# Side-chain requirements for an antibody against a RelE/ParE family toxin

A protein surface that mixes leucines with arginines poses a double chemical problem: a binder must cover nonpolar groups without stranding nearby charges away from water. The site considered here, on a type II toxin-antitoxin system RelE/ParE family toxin, presents this mixture across helices and adjoining loops.

Target sequence: MSPKRGDRVTVPPPDDEWDVRFGTSEAVRGWEELCRLALSNTRRCLEALRSEPRSRSNHERQHRLRGDLATHQHNGRNLEQWEYEVTSGGRVRYVINDDDRTIWIVYASPRHPKDTDR

Starting antibody Fv: VH: EVQLVQSGAEVKKPGASVKVSCKASGYSFTDSIFHWVRQAPGQGLEWIGGIMLFLLTTKYRQKFQGRVTMTADTSTSTVYMELSSLRSEDTAVYYCARTRLIVVGDYDRPMIDVWGQGTLVTVSS VL: DVQVTQSPSSLSASVGDRVTITCRSSQSLLQVNGRNALSWYLHKPGKAPQLLIYEASNRASGVPDRFSGSGSGTDFTLTISSLQPEDFATYYCMQNYDPIPTFGQGTKVEIK

Modelled complex:
């Protein structure tokens, strides 16, 4: 069965890793497209989100968003938003919920998001 | 040498289930995508579904949704396809196949490049 | 639903002939990275299918250079420049632009 909004991206995490889930239908579709085009880098993205969603050592690919994008509303909460650069144009955006140790992928696309061009 | 070796032919009655295995050798199992494709007599190739081991996700063609389950056992490097509620039109040769990823810059070029020998499943009353 | 349709469904040819098979997609297969999500396979009775061409025009490893693929968007062609005895087989195009790939109905290449 194809994944849908709310589904876990992979198997349940071990205690020392984050639970990574799809937060939007657009994220599901974009993630699947990234898997078709850049599976190796999409795998690295998933591994980074599971283990170090606030990585301080992966600045080339992983950074906290700023300004209007610094938070994103998810299920009634404004959560901090980050971006992972999967490819030169491909991006994954995610929000971090510390309460239940869950990473929600809220955007994924093989194309550069237009809102960061501002 | 990269090989996919499938389990042997099966004869089943309508309504039964079949589980076909596909053992992989000669490469990293967990970095692979595996597919199941069948060919019924006089018909073309039909993709049934696939499993991405490193993401532990599966996709199935709509017409098989609810009747097919694909699983893997990393300790034996084996993938499985189980097809239930068999009908006579499920008579076919079932192939497993692997996608190899060729990395070019930030992108992969996936291709199904290795196939198993096929498993004949015959469904007859 | 992305469908691919092959033409012809069969053809007769002699060793040394140039053979052309076409594949038409119901929608564009051109991906955002500029590459077409179309592959060509060879299938002989009693044998597993064999990948010939991926991304419309790239030969798979070990495939002779007499096989070539071309096309973009919705129209694609497989060409065998000089048919050899081992090339008598059924050929399939396959799309994987859609998350659920589909095969064409096949083109049987028979000896004249």
């Amino acid at each position: 069965m194809s994944p849908k909004r709310g589904d876990r991206v992979t198997v349940p995490p071990p205690d020392d890793e984050w639970d990574v889930r799809f937060g939007t239908s657009e994220a599901v579709r974009g993630w699947e497209e990234l898997c078709r085009l850049a599976l190796s880098n999409t795998r690295r993205c998933l591994e980074a989100l599971r283990s170090e969603p606030r990585s301080r050592s992966n600045h080339e690919r992983q950074h906290r968003l700023r300004g209007d994008l610094a938070t994103h509303q998810h299920n009634g909460r404004n959560l901090e938003q980050w971006e992972y650069e999967v490819t030169s144009g491909g991006r994954v955006r995610y929000v971090i919920n510390d309460d239940d140790r869950t990473i929600w992928i809220v955007y994924a696309s093989p194309r550069h998001p237009k809102d960061t061009d501002r | 040498e990269v090989q996919l070796v499938q389990s042997g032919a099966e004869v089943k009655k309508p309504g039964a289930s079949v589980k076909v295995s596909c053992k992989a050798s000669g490469y990293s199992f967990t970095d692979s995508i595996f597919h199941w494709v069948r060919q019924a007599p006089g018909q073309g190739l039909e993709w049934i579904g696939g499993i991405m081991l490193f993401l532990l996700t599966t996709k199935y063609r709509q017409k098989f949704q609810g009747r097919v389950t694909m699983t893997a056992d990393t300790s034996t490097s084996t993938v499985y396809m189980e097809l239930s509620s068999l009908r006579s039109e499920d008579t076919a040769v079932y192939y497993c196949a692997r996608t190899r990823l060729i990395v070019v810059g930030d992108y992969d070029r996936p291709m199904i490049d290795v196939w198993g020998q096929g498993t004949l499943v015959t469904v007859s009353s | 639903d992305v469908q691919v349709t092959q033409s012809p469904s069969s053809l007769s040819a002699s060793v040394g002939d140039r053979v052309t098979i076409t594949c038409r997609s119901s929608q564009s297969l051109l991906q955002v990275n500029g590459r077409n999500a179309l592959s060509w396979y060879l299938h002989k009775p009693g044998k597993a299918p064999q990948l010939l061409i991926y991304e419309a025009s790239n030969r798979a490893s070990g495939v002779p250079d007499r096989f070539s693929g071309s096309g973009s968007g919705t129209d694609f062609t497989l060409t065998i420049s000089s048919l050899q005895p081992e090339d008598f087989a059924t050929y399939y195009c396959m799309q994987n632009y859609d998350p659920i790939p589909t095969f064409g109905q096949g083109t049987k290449v028979e000896i004249k």

All structures and binding changes described here are computed, and none has been checked by experiment. Binder residues carry the prefix HC (heavy chain) or LC (light chain), while unprefixed residues belong to the target. Numbering is sequential along each chain.

Initially, HC I33, M52, F54 and L101 surround target L39, while HC Y107, LC Q31 and LC V32 cover target L37. HC D31, D106 and D108 supply polar contacts.

## HC F54->M + HC L55->T

If HC F54->M + HC L55->T is introduced, the antibody is predicted to bind worse than the starting design. In CDR-H2, HC F54 rests against L39 and R43, while HC L55 grazes V9, C35, L39 and L46. The mutant cannot be placed reliably. Reduced nonpolar surface is a plausible cause, but neither mutation can be blamed individually.

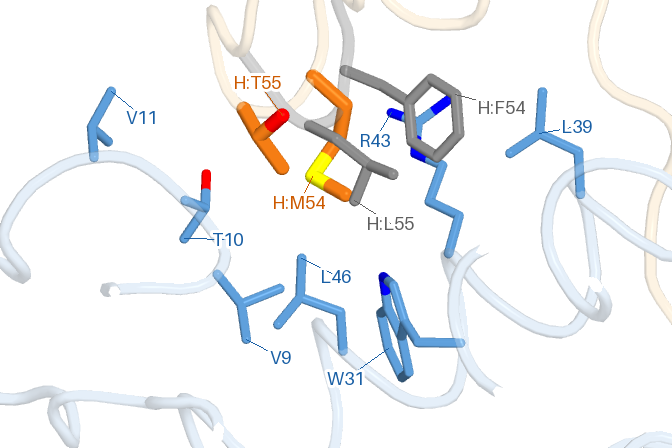
HC F54->M + HC L55->T is overlaid on the earlier pose near L39, R43 and L46, with old side chains gray, new ones orange and target residues blue. Here and below, any dashes link polar atoms that lie close in one sampled model; the discussion ignores those that don't recur across predictions.

## HC F54->D + HC L55->I

The predicted effect of HC F54->D + HC L55->I on binding is a reduction, so the starting design remains the current lead. Again, no dependable pose emerges. Isoleucine preserves hydrophobicity, and aspartate could in principle pair with R43, but a charge beside L39 may be costly to bury.

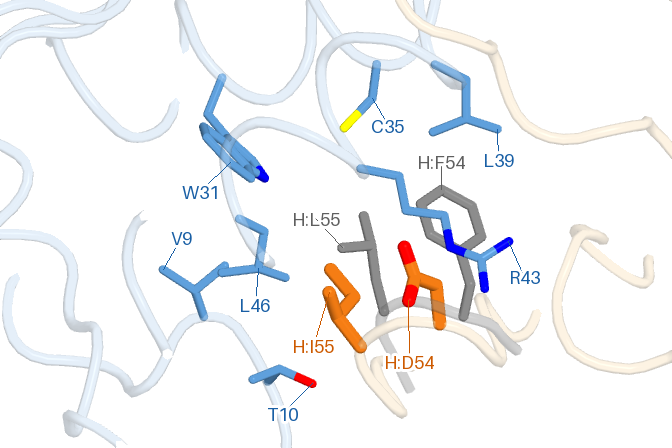
HC F54->D + HC L55->I is overlaid on the earlier pose near C35, L39 and R43.

## HC V103->E

Modelling suggests that HC V103->E greatly enhances recognition of the target, and this mutant becomes the current lead. The CDR-H3 valine only brushes S40, whereas glutamate lies against it and forms a salt bridge with R44. The added reach and complementary charge probably explain the gain.

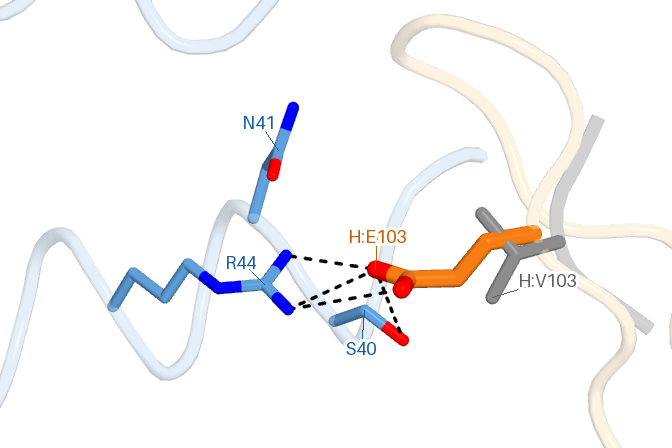
HC V103->E is shown with S40, N41 and R44.

## HC D106->E

HC D106->E is expected to render the antibody a weaker binder than the current lead and is set aside. Both CDR-H3 acids contact T87 and hydrogen-bond with N41 and the S88 backbone. Glutamate adds packing and hydrogen bonding with S88 but loses the salt bridge to R61, apparently a poor exchange in this background.

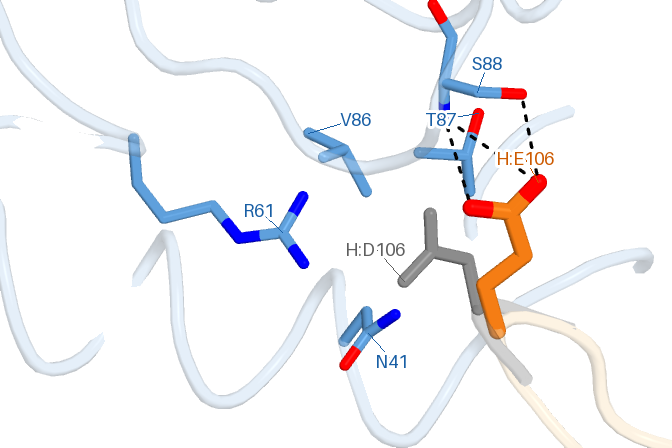
HC D106->E is shown with N41, R61, T87 and S88.

## HC L101->F

In brief, the prediction for HC L101->F is far better binding, and the mutation is carried forward. Leucine at this CDR-H3 position touches L39, while phenylalanine spans both R36 and L39, presumably because its broad face suits arginine and leucine alike. Elsewhere, HC M52 gains contact with C35, and HC F54 with C35 and L46. In exchange, HC I33 leaves L39, HC L56 leaves V11, and LC Y97 loses a backbone hydrogen bond to R36.

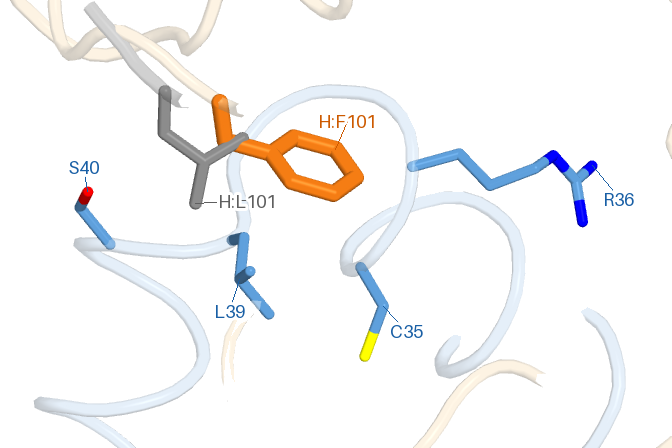
HC L101->F is shown with C35, R36 and L39.

## HC D106->E + LC P101->Y

If HC D106->E + LC P101->Y is introduced, the antibody is predicted to bind better, and both mutations enter the current lead. Glutamate again trades R61 for closer engagement of S88. In CDR-L3, neither LC P101 nor LC Y101 touches the target consistently, so the contacts do not explain the gain. An indirect effect of tyrosine is possible, but the background has also acquired HC F101 since glutamate was tried alone.

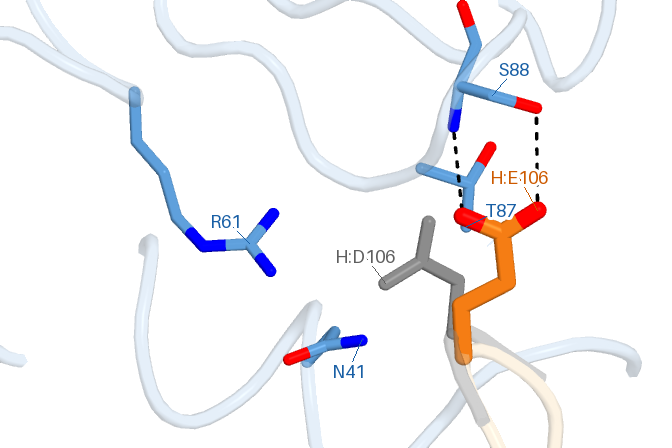
HC D106->E is shown with N41, R61, T87 and S88.

## HC F101->W + HC E106->Q

The computed effect of HC F101->W + HC E106->Q on binding, judged against the current lead, is a large reduction. Tryptophan still meets R36 and L39, and glutamine keeps the contacts with N41, T87 and S88. These unchanged contacts leave the loss unexplained, although extra ring bulk or the missing charge could contribute.

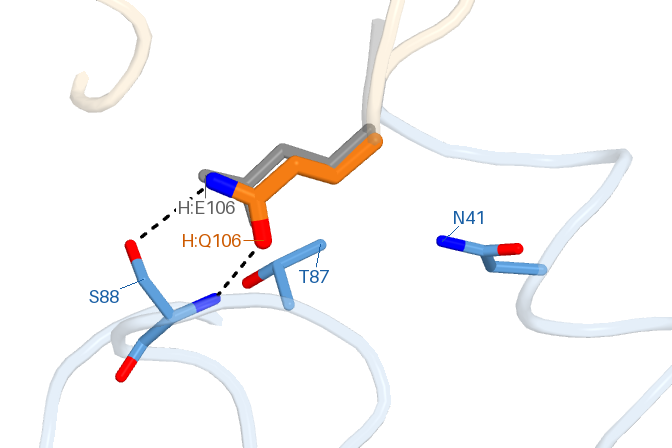
HC E106->Q is shown with N41, T87 and S88.

## HC L55->Y

Modelling suggests that HC L55->Y severely hinders recognition. In the current lead, this leucine sits against E32 and C35. Tyrosine meets W31 instead, the pose shifts, and HC T57 loses contact with P3. The larger side chain seems to fit only by displacing the antibody.

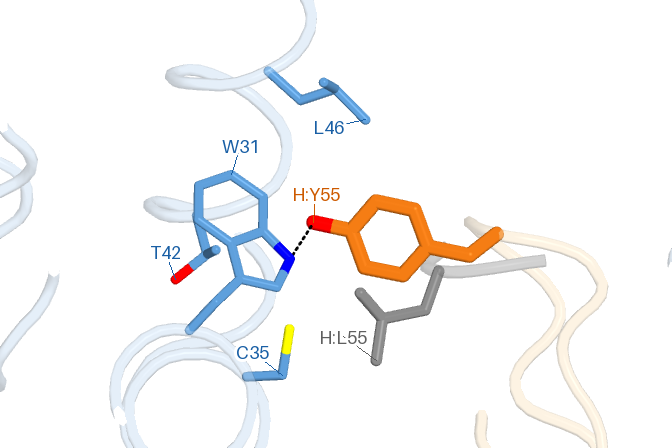
HC L55->Y is shown near W31, C35 and L46, with the earlier binder overlaid on the new pose.

## HC F101->Y

HC F101->Y is expected to leave the antibody binding less strongly than the current lead. The ring retains L39 but loses R36, while HC L55 gains contact with W31. The added hydroxyl may keep the ring from settling as phenylalanine does.

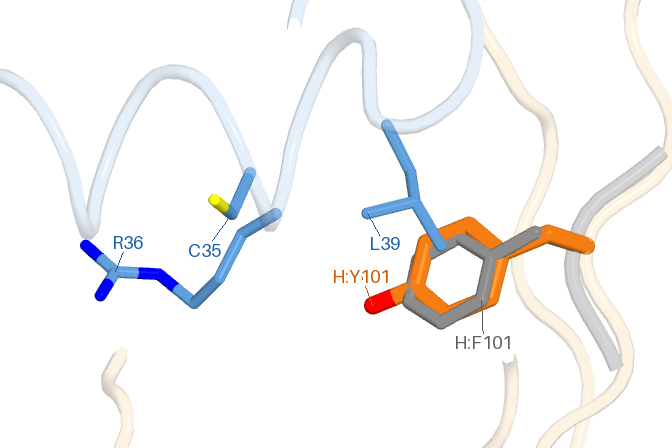
HC F101->Y is shown with C35, R36 and L39.

## HC F101->G

Put briefly, the computed verdict on HC F101->G is far worse. Glycine removes the side chain that covers R36 and L39, and the mutant has no well-defined placement. Lost packing and a more flexible CDR-H3 are both plausible causes.

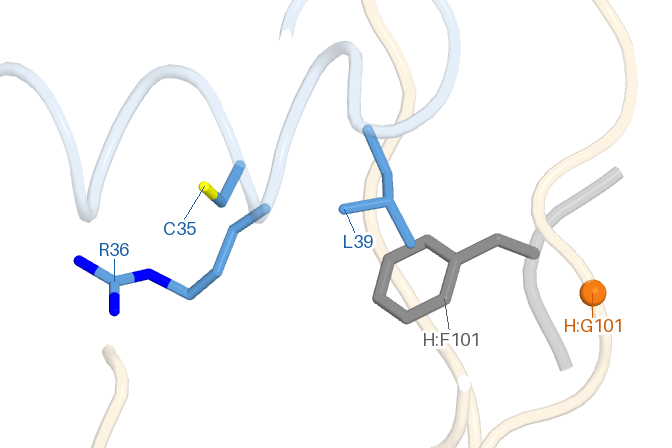
HC F101->G is overlaid on the earlier pose near C35, R36 and L39.

## HC F101->Y + HC Y107->R

With HC F101->Y + HC Y107->R, the antibody is predicted to bind far worse. Here HC Y101 contacts R36 and L39 and hydrogen-bonds to the backbone of C35 and R36. HC R107, however, merely skims S88, whereas the tyrosine it replaces lies against L37 and T87. Packing of HC D108 with L39 and of LC Q31 with L37 also disappears, although HC T30 gains a backbone hydrogen bond to R43 and HC L55 reaches W31. Since HC F101->Y alone costs less, the arginine probably deepens the loss.

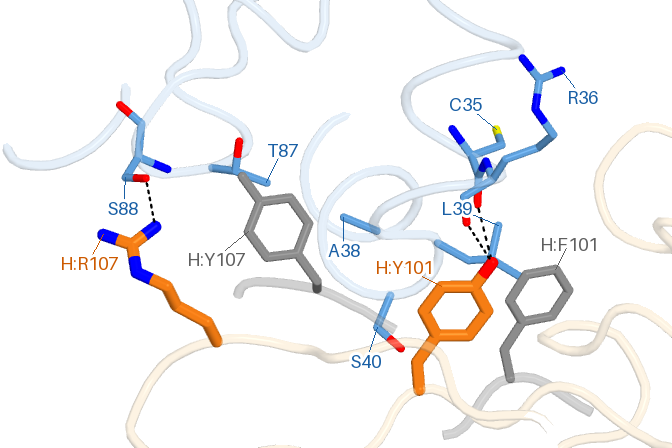
HC F101->Y + HC Y107->R is shown with C35, R36, L39, T87 and S88.

## HC E106->P

The predicted effect of HC E106->P is a large reduction in binding. Glutamate engages T87 and S88 and bonds to N41 through its own backbone, while the proline mutant yields no trustworthy pose. Proline lacks both an amide hydrogen and a polar side chain, and its ring may distort the loop.

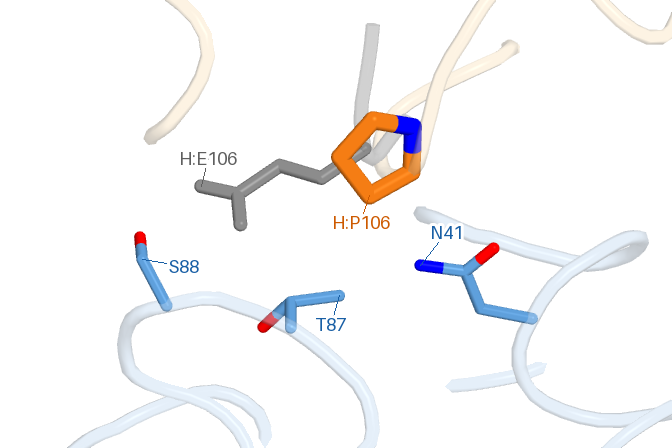
HC E106->P is shown with N41, T87 and S88.

## HC D108->L

Modelling suggests that HC D108->L strongly impairs recognition. This CDR-H3 aspartate pairs backbone to backbone with L37, nestles against A38, L39 and S40, and hydrogen-bonds to the S40 side chain and the backbone of L39 and S40. The arrangement resembles a carboxylate capping the exposed amides at the start of a helix. A leucine side chain cannot accept such bonds, which may be why no reliable pose is found.

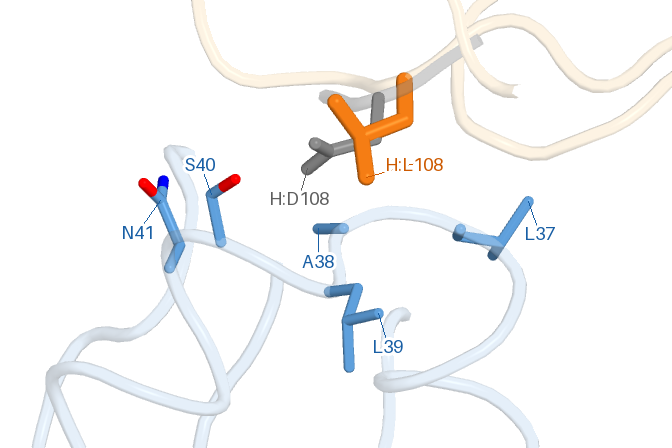
HC D108->L is shown with L37, A38, L39 and S40.

## HC Y107->F

HC Y107->F is expected to leave binding about equally strong, and the current lead keeps its tyrosine. Both rings lie against L37 and T87, suggesting that the hydroxyl contributes little here.

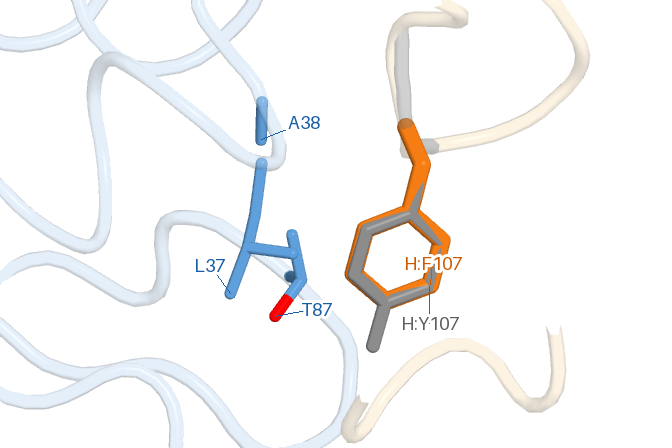
HC Y107->F is shown with L37, A38 and T87.

## HC D31->I

In short, the prediction for HC D31->I is far worse binding. The CDR-H1 aspartate forms a salt bridge with R43 that isoleucine cannot reproduce. The mutant's position on the target is uncertain, consistent with this charge pair acting as an anchor.

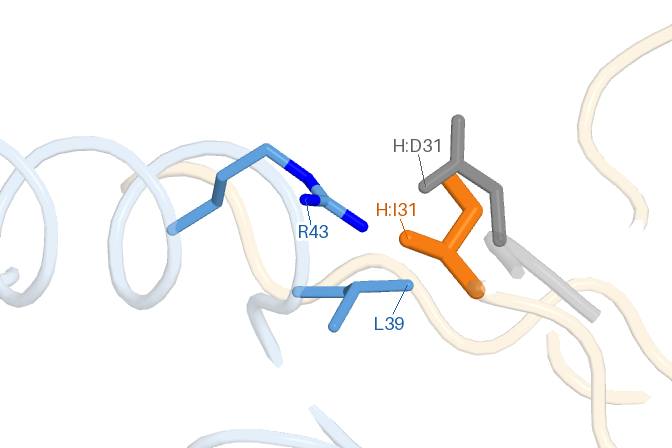
HC D31->I is overlaid on the earlier pose near L39 and R43.

## HC D108->P

If HC D108->P is introduced, the antibody is predicted to bind far worse. Proline removes both the carboxylate that engages L39 and S40 and the backbone amide hydrogen near L37, and no convincing pose results. As leucine also fares badly, the missing carboxylate is the simplest shared explanation.

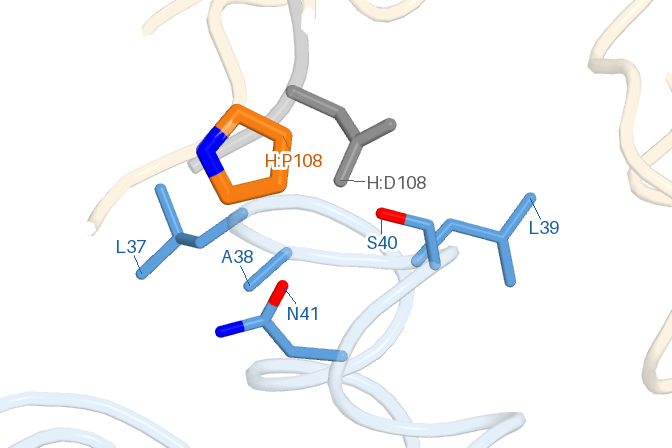
HC D108->P is shown with L37, A38, L39 and S40.

## HC L56->N + HC Y107->L

The computed effect of HC L56->N + HC Y107->L on binding, judged against the current lead, is a large reduction. HC L56 rests on T10, whereas asparagine only grazes M1. HC L107 makes glancing contact with L37, A38 and T87 in place of the ring's firmer packing, and LC P99 loses R36. Both heavy-chain loops appear to loosen, but their contributions cannot be separated.

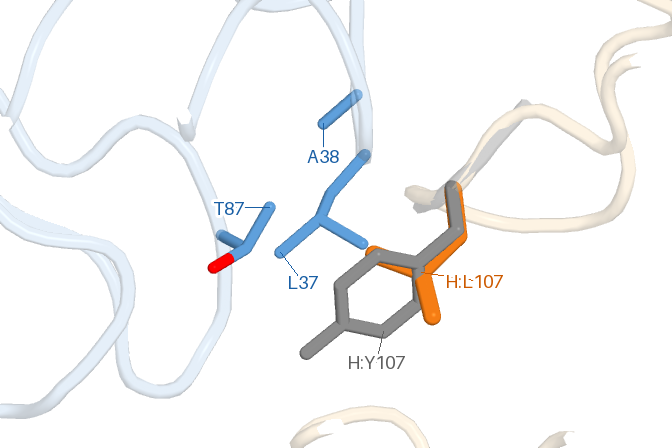
HC Y107->L is shown with L37, A38 and T87.

## The resulting design and the preferences of the site

The best design overall carries HC L101->F + HC V103->E + HC D106->E + LC P101->Y. It is predicted to bind far better than the starting design, and its interface is modelled with confidence.

Final sequence: VH: EVQLVQSGAEVKKPGASVKVSCKASGYSFTDSIFHWVRQAPGQGLEWIGGIMLFLLTTKYRQKFQGRVTMTADTSTSTVYMELSSLRSEDTAVYYCARTRFIEVGEYDRPMIDVWGQGTLVTVSS VL: DVQVTQSPSSLSASVGDRVTITCRSSQSLLQVNGRNALSWYLHKPGKAPQLLIYEASNRASGVPDRFSGSGSGTDFTLTISSLQPEDFATYYCMQNYDPIYTFGQGTKVEIK

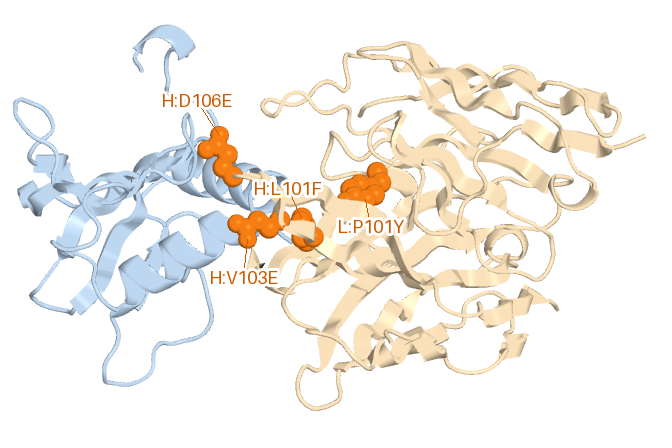
The final complex is shown with the target pale blue, the binder pale orange and the side chains that differ from the start as orange spheres.

The predictions favor a nonpolar core held in place by acidic side chains. At HC 101, phenylalanine suits R36 and L39 better than leucine, tyrosine or glycine. At HC 107, either tyrosine or phenylalanine serves to cover L37 and T87. HC M52, F54 and L55 complete the packing around target C35 and L39.

Among the polar positions, the predictions favor HC D31 opposite R43, HC E103 opposite R44, and HC D108 against the backbone of L39 and S40. HC 106 accommodates an acid that bonds with N41 and S88, although glutamate comes out ahead only in the company of HC F101 and LC Y101. The models argue against nonpolar replacements for these acids, proline at HC 106 or 108, tyrosine at HC 55 and, on the evidence of double mutants alone, removal of the aromatic ring at HC 54 or 107.